# Tuning a nanobody against a Pseudoalteromonas DUF2750 protein

The target is a DUF2750 domain-containing protein from Pseudoalteromonas.

Target sequence: MSEHLERINDFVNQLKHSQQAFVLSSESGLLIAQSEFNDERDALLIWSSSEMAQQQCKGEWQHFNVIEINFDDVVDLLPHLREDELLIGLDLSDEQIAIELEADSLLEALSND

Starting nanobody: DVQLVESGGGLVQAGGSLRLSCAASGFTLSDYNVYWGRQAPGKGREWVSGIYQIGNLIAYASSVKGRFTISRDNAKNTLYLQMNNLKPEDTALYYCARAILYVSPGEDYAYWGQGTQVTVSS

The two are predicted to dock like this:
């Protein structure tokens, strides 16, 4: 199993277990970042833990706030990302880039089992 | 023409309550992320509470959580902030803001009203 797929599964399992995920927001909106793999796409960044999200609130991201959302909020979010042609980026850290995937792919993974 | 008009501020004693209103025109509140912010004398702007268009998510700054309640009446296109158990440090100009859905780091697209003054006496 690829590292990419393992990290997606880990995120999905953590979200199903904890029933919560985390995003960043400033006064101007929810944080997006340019895709590491496609210069013409942006990704909405999301985390499985608030500690991981909070660690990113530094430097030029210091004014962002961690926003907790629940499982149902994530499910409701994903069709909006598809409509806006945004990727979703999972669990960005200082050690690893975010795992990027299409919103519909994550929605399918959350709907299984 | 986009307008945000805040009202409901005033002078109140510590422990008291106020309800702020923000009447929006020229756009539909539910199509945007919307916030209350405040600016105390000699300080920068502080984000207080927001309703996010996606999922109708509601969040609060830690300094006001449990005391303030944000709400929205879509039929009246109006945003509210119920402020309970007010403290002298809540004294500030309170403004509502309309923001875009998504932002890259360093971007600033928020649109603000003129604000309403809240003064909390000890």
């Amino acid at each position: 199993m690829s590292e990419h797929l393992e990290r997606i599964n880990d995120f999905v399992n953590q979200l199903k277990h904890s029933q919560q995920a985390f995003v960043l927001s400033s006064e101007s909106g929810l944080l997006i970042a340019q895709s590491e793999f496609n210069d013409e796409r942006d990704a909405l960044l999301i985390w499985s833990s608030s500690e991981m999200a909070q660690q990113q609130c530094k430097g030029e991201w210091q004014h962002f706030n961690v926003i907790e959302i629940n499982f149902d909020d994530v499910v409701d979010l994903l069709p909006h990302l598809r409509e806006d042609e945004l990727l979703i980026g999972l669990d960005l850290s200082d050690e690893q880039i975010a795992i990027e995937l299409e919103a519909d792919s994550l929605l399918e993974a959350l709907s299984n089992d | 023409d986009v307008q945000l008009v805040e009202s409901g501020g005033g002078l109140v004693q510590a422990g008291g309550s106020l309800r702020l209103s923000c009447a929006a025109s020229g756009f539909t509140l539910s199509d945007y992320n919307v916030y209350w912010g405040r600016q105390a004398p000699g300080k920068g702007r502080e984000w207080v509470s927001g309703i996010y268009q996606i999922g109708n998510l509601i969040a609060y700054a830690s300094s006001v959580k449990g005391r303030f309640t944000i709400s929205r009446d879509n039929a009246k296109n109006t945003l509210y902030l119920q402020m309970n158990n007010l403290k002298p440090e809540d004294t500030a100009l309170y403004y509502c803001a309309r923001a875009i859905l998504y932002v890259s780091p360093g971007e600033d697209y928020a649109y603000w009203g003129q604000g309403t003054q809240v003064t909390v006496s000890s």

Every structure and binding outcome here comes from prediction, and none has been measured.

## V103M

Would V103M strengthen the binder's grip on the target? No, it weakens the predicted grip. In the parent, meaning the best design so far, Val103 of CDR3 rests against the target's Ser28, Gly29 and Phe64, and its backbone hydrogen-bonds to those of Leu30 and Ile32. The methionine design cannot be placed reliably. Short, branched valine favors an extended backbone and probably fits this pairing better, so it stays.

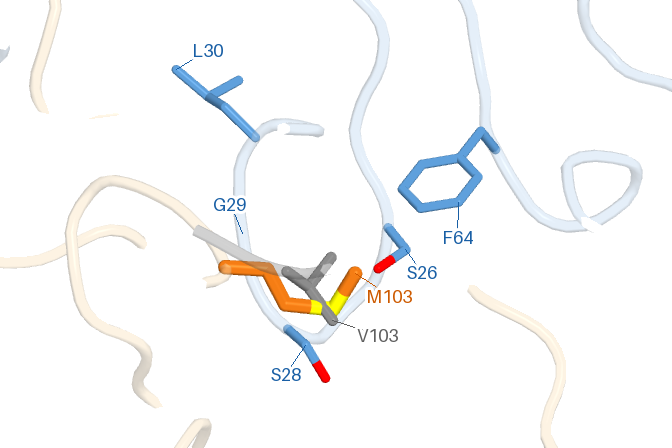
V103M, with the old side chain in gray, the new in orange and target residues, including Ser28, Gly29 and Phe64, in blue. Dashes in these pictures mark polar contacts in a single prediction; the text follows the consensus of the predictions, so the two can differ.

## A99K

Is the A99K design a stronger or weaker binder than the parent? Far weaker, by prediction. The binder's Ala99, in CDR3, sits against Ser28 in a target loop. With lysine, no dependable complex emerges, which suggests too little room for a long, charged side chain. The swap is dropped.

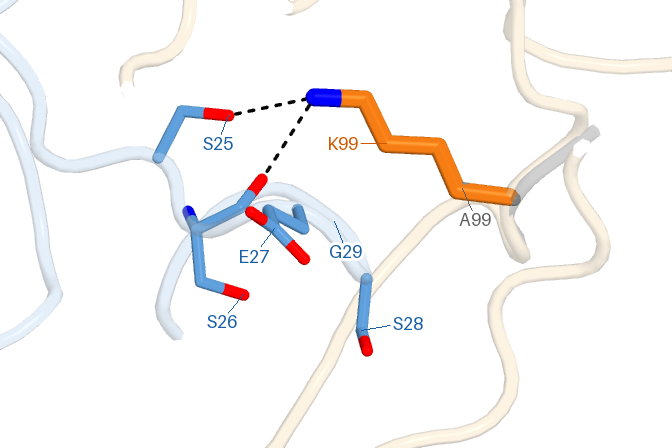
A99K beside the target stretch from Ser25 to Gly29.

## L57G

Is L57G a help, a hindrance or neither for binding? A predicted hindrance. Leu57 in the binder's CDR2 leans on the target's Ile69 and Asp73, whereas the glycine design has no clear docking position. Glycine removes a nonpolar side chain and loosens the backbone, and either effect could account for the decline. Leucine stays.

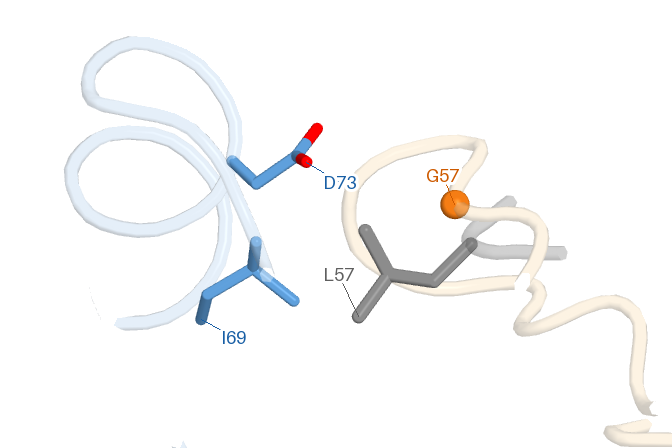
L57G near the target's Ile69 and Asp73.

## A99S

Would you call A99S affinity-enhancing, affinity-reducing or affinity-neutral? Affinity-enhancing, as modelled. The binder's Ser99 keeps alanine's contact with target Ser28 and adds a hydrogen bond to that residue's backbone. A small hydroxyl seems well suited to this loop.

The gain comes although binder Arg45 loses its salt bridge to target Glu27, and binder Ile100 its backbone hydrogen bond to Ser28. This design becomes the parent.

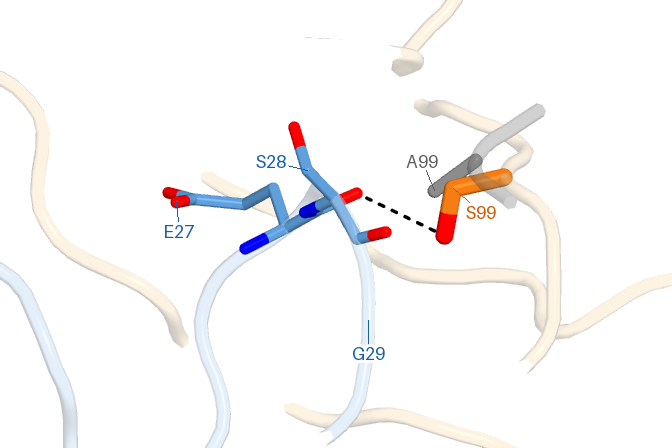
A99S beside the target's Glu27, Ser28 and Gly29.

## Y102D and Y109D

Would Y102D and Y109D together tighten the grip? No, the predicted grip is much weaker. The binder's Tyr102 nestles among the target's Ile32, Leu44, Leu81 and Leu86 and hydrogen-bonds to Asp84, while binder Tyr109 bonds through its backbone to target Ser28.

The new design finds no convincing fit and is discarded. Aspartate at 102 would put negative charge in a greasy pocket beside another acid, a plausible cause, though the two swaps cannot be separated.

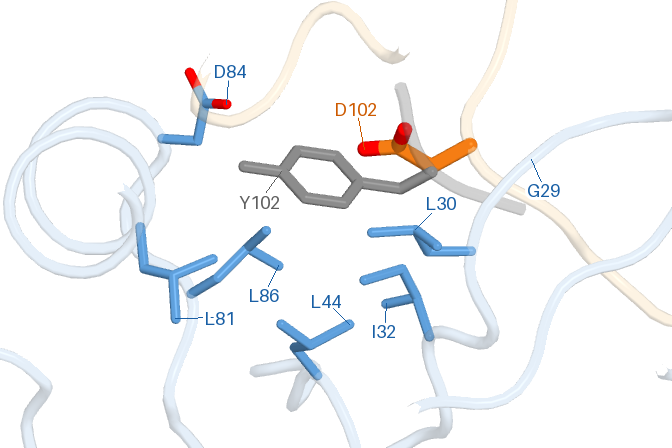
Y102D among target residues including Ile32, Leu44, Leu81 and Asp84.

## S99T and Y102K

Does S99T with Y102K make a stronger or weaker binder? A far weaker one is predicted, with no trustworthy placement. Lysine might seem a partner for target Asp84, but it gives up the aromatic ring that fills the pocket. Threonine keeps a hydroxyl yet adds a methyl group near target Ser28. Either could be responsible, and neither is kept.

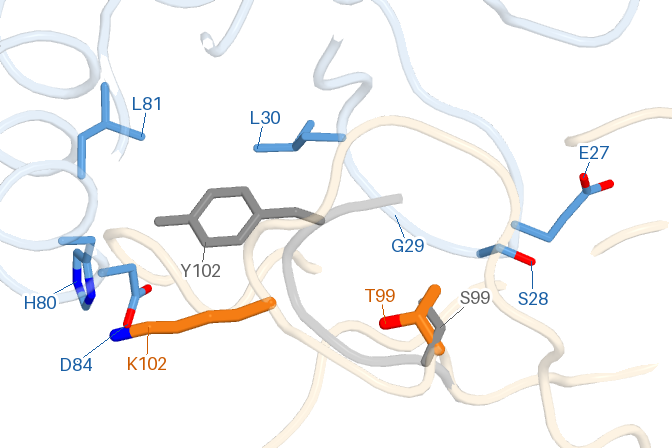
Y102K and S99T laid onto the parent's pose, near the target's Ser28, Leu81 and Asp84.

## Y102W

What is your verdict on Y102W: help, hindrance or neither? A help to predicted binding. Like tyrosine, the binder's Trp102 touches the target's Ile32, Leu44, Leu81 and Leu86 and hydrogen-bonds to Asp84. It packs less against Asp84 but now reaches Leu30 and His80, and the backbone of binder Gln53 gains a hydrogen bond to His80.

The larger ring probably fills the pocket better while still offering a hydrogen-bond donor. Trp102 joins Ser99 in the parent.

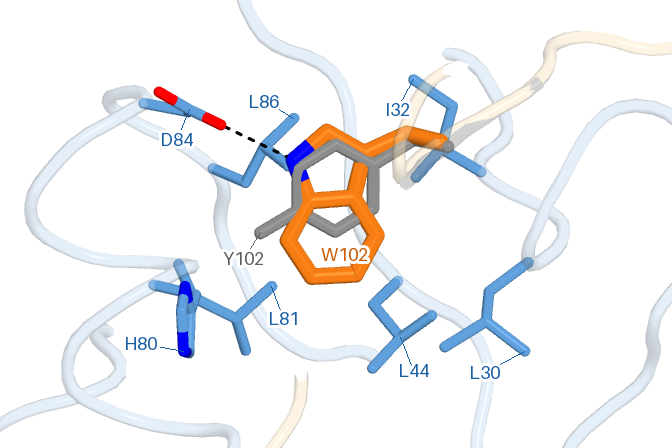
Y102W among target residues including Leu30, Ile32, His80 and Asp84.

## A110K

Does A110K raise affinity, lower it or leave it alone? It lowers the computed affinity sharply. The binder's Ala110, in CDR3, only grazes the target's Glu27 and Ser28. Lysine could in principle pair with Glu27, but no reliable complex forms. Its bulk may crowd the target loop or disturb CDR3, and alanine is retained.

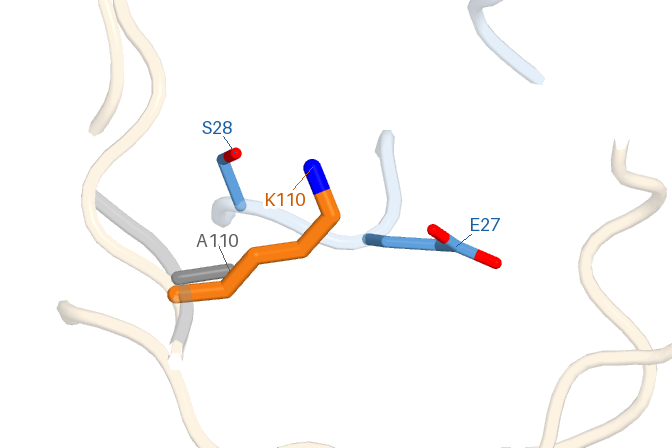
A110K beside the target's Glu27 and Ser28.

## I100V

Would I100V give a firmer hold on the target? No, predicted binding stays roughly where it was. Both isoleucine and valine at this CDR3 position merely brush the target's Ser28 and Gly29, so the trimmed carbon probably contributes little. Binder Trp102 picks up packing against target Asp84 without evident benefit, and the parent keeps Ile100.

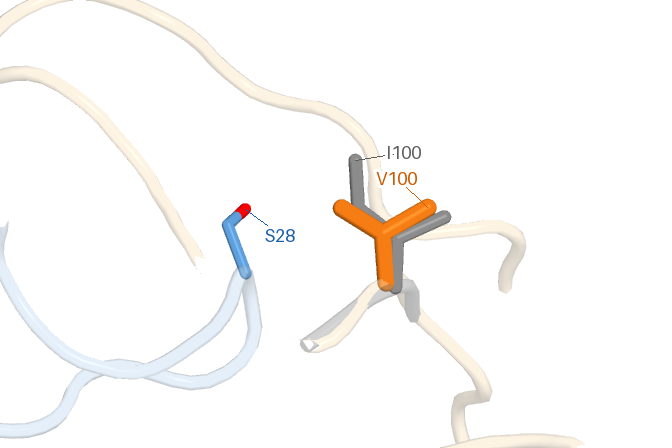
I100V near the target's Ser28.

## S99N

Is the S99N design stronger or weaker than its parent? Far weaker in predicted binding. Like serine, the binder's Asn99 touches target Ser28 and bonds to its backbone, and it adds hydrogen bonds to the Ser28 side chain and Glu27 backbone. Meanwhile, binder Tyr35 shifts its bond from the backbone of target Gly29 to that of Glu27, and binder Gln53 lets go of target His80.

These contacts do not readily explain so large a drop, though the bigger side chain may strain the fit. Serine stays.

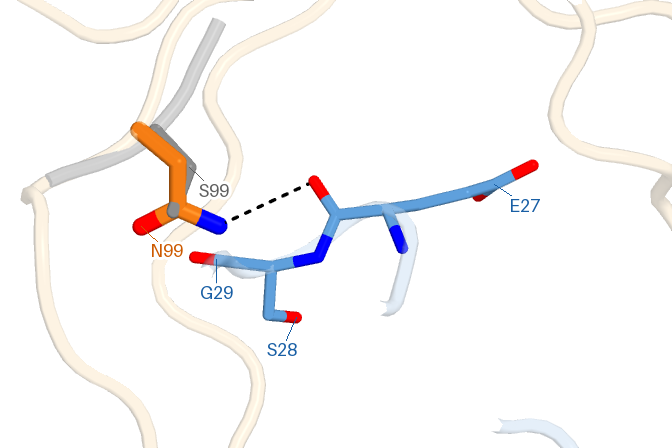
S99N against the target's Glu27, Ser28 and Gly29.

## S99H

Does S99H help binding, hinder it or do neither? It is a severe hindrance in the prediction. Where the binder's serine fits against target Ser28, histidine leaves the complex unresolved, and the swap is rejected. Lysine, asparagine and histidine differ chemically but are all larger than serine, which points to a size limit at 99.

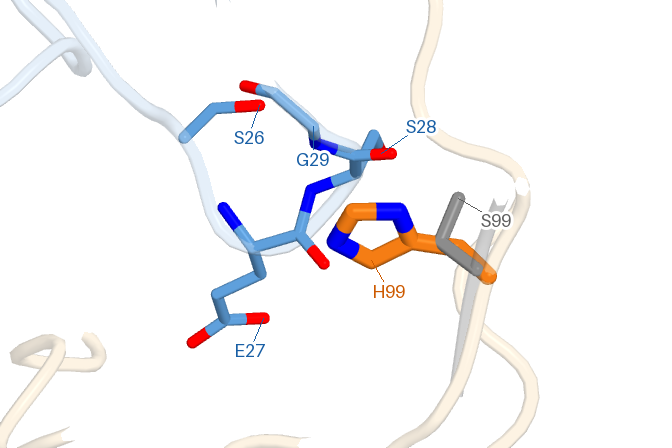
S99H beside the target loop from Ser26 to Gly29.

## L101D and V103F

How would you class L101D with V103F: enhancing, reducing or neutral for affinity? Strongly reducing, as computed. In the parent, Leu101 touches target His80 and pairs its backbone with target Leu30, while Val103 pairs with Leu30 and Ile32.

The new design has no credible placement and is set aside. Aspartate's charge or phenylalanine's bulk could upset this backbone pairing on either side of Trp102, but their shares are unknown.

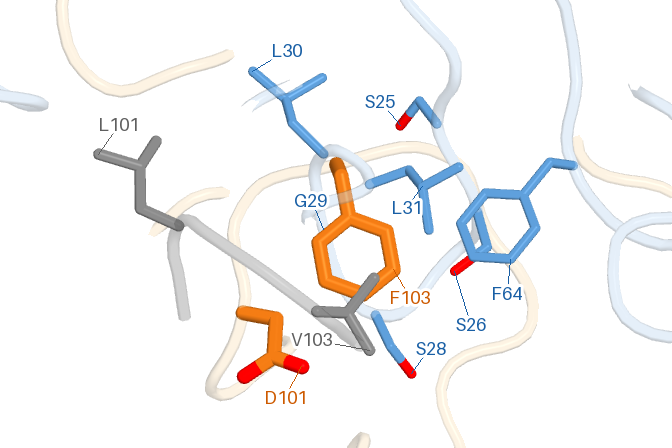
V103F and L101D laid onto the parent's pose, near the target's Gly29, Leu30 and Phe64.

## W102E and E107M

Would W102E with E107M strengthen the grip? No, the modelled grip weakens greatly. The binder's Trp102 fills the target's nonpolar pocket, whereas Glu107, also in CDR3, hardly meets target Ser28. After the swaps, the binder's position is uncertain. Trading the ring for an acid near target Asp84 is the likelier cause, although it is not tested alone. The parent stands.

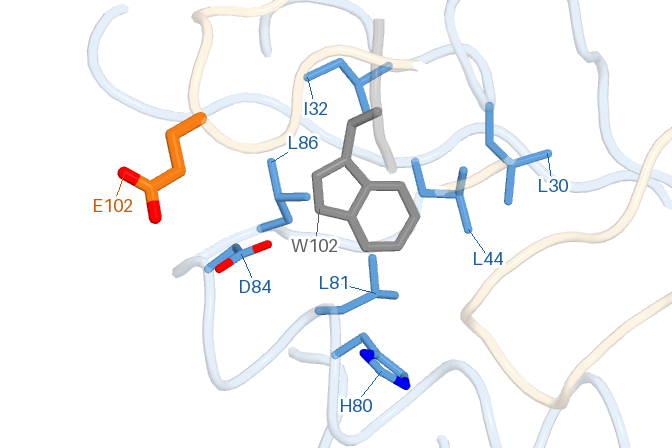
W102E laid onto the parent's pose, among the target's Leu30, Ile32, Leu81 and Asp84.

## Y35I and Y52N

Is the binder stronger or weaker with Y35I and Y52N? Much weaker, the prediction says. Tyr35 in CDR1 lies against target Glu27 and bonds to the backbone of Gly29. Tyr52 in CDR2 touches target Ser25 and Leu30 and hydrogen-bonds to Ser25.

No well-defined complex remains after the swaps. Isoleucine lacks the hydroxyl and asparagine the ring's reach, so either loss may matter. Both tyrosines stay.

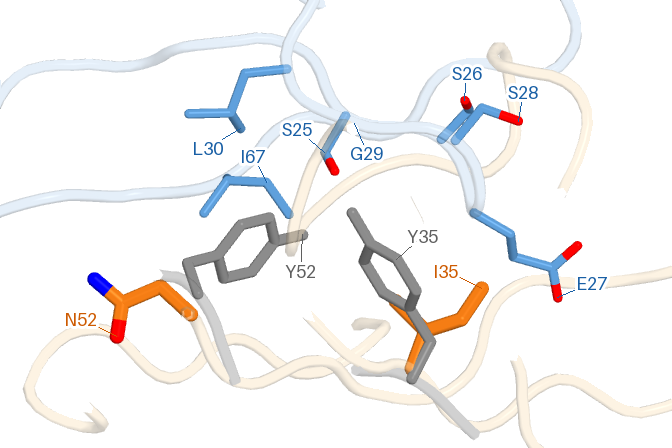
Y35I and Y52N laid onto the parent's pose, near the target's Ser25, Glu27, Gly29 and Leu30.

## Y109V

Would you judge Y109V a help, a hindrance or neither? A hindrance to predicted binding. Val109 in CDR3 keeps tyrosine's backbone hydrogen bond to target Ser28, and binder Ala110 gains one there too, while binder Gln53 loses its bond to target His80. The contacts give no clear reason for the result, although branched valine may suit this part of the loop poorly. The swap is not kept.

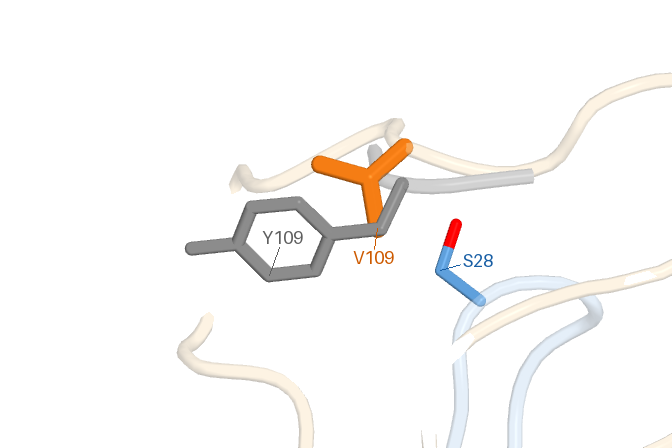
Y109V beside the target's Ser28.

## G55A and Y109N

Are G55A and Y109N together affinity-enhancing, affinity-reducing or affinity-neutral? Affinity-enhancing, by prediction. Gly55 in CDR2 only skims target Asp76, and Ala55 makes no lasting contact. Binder Asn109 preserves the backbone bond to target Ser28.

Elsewhere, binder Ser99 gains a hydrogen bond to the backbone of target Gly29, and binder Ala110 settles against target Glu27. The binder's Gln53 loses its bond to target His80, Leu101 its packing on His80, and Ile54 its packing on Asp76. A subtle reseating toward the target loop may explain the gain, but neither swap can be credited alone. Both are carried forward.

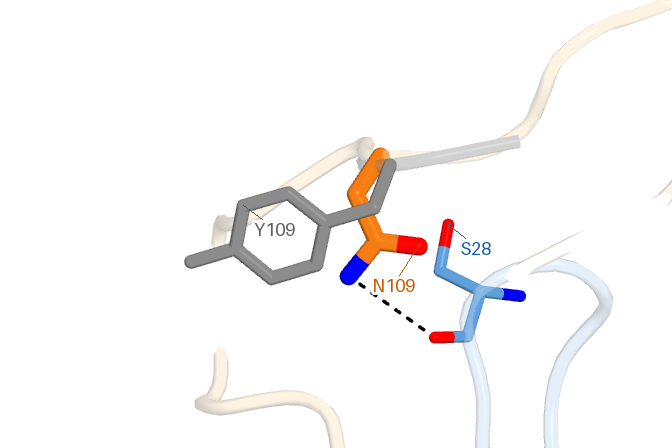
Y109N beside the target's Ser28.

## What this target wants from a binder

The best design carries G55A, A99S, Y102W and Y109N. It is predicted to bind far better than the starting nanobody, with a confidently modelled interface.

Final nanobody: DVQLVESGGGLVQAGGSLRLSCAASGFTLSDYNVYWGRQAPGKGREWVSGIYQIANLIAYASSVKGRFTISRDNAKNTLYLQMNNLKPEDTALYYCARSILWVSPGEDNAYWGQGTQVTVSS

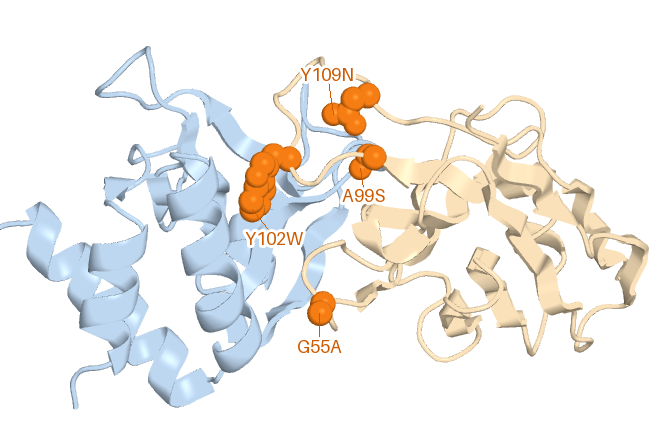
The final complex, with the target in pale blue, the binder in pale orange and the side chains changed by G55A, A99S, Y102W and Y109N as orange spheres.

The predictions favor an interface carried by CDR3. Binder position 102 needs a large aromatic side chain, with tryptophan the best tried, to fill the target's nonpolar pocket and bond to Asp84. Position 99 needs a small one, preferably serine, to meet the backbone of target Ser28 and Gly29. Binder Leu101 and Val103 are worth keeping for their backbone pairing with the target's Leu30 to Ile32 strand. Position 109 bonds through its backbone, yet its identity matters: valine does worse than tyrosine, while asparagine does well alongside Ala55.

Outside CDR3, the predictions favor nonpolar Leu57 and the Tyr35 and Tyr52 pair. They disfavor bulk at 99, methionine at 103, lysine at 110 and glycine at 57. Every design with a charge at 102 also fares badly, though each carries a second swap. Extra hydrogen bonds alone do not ensure better predicted binding, as Asn99 shows.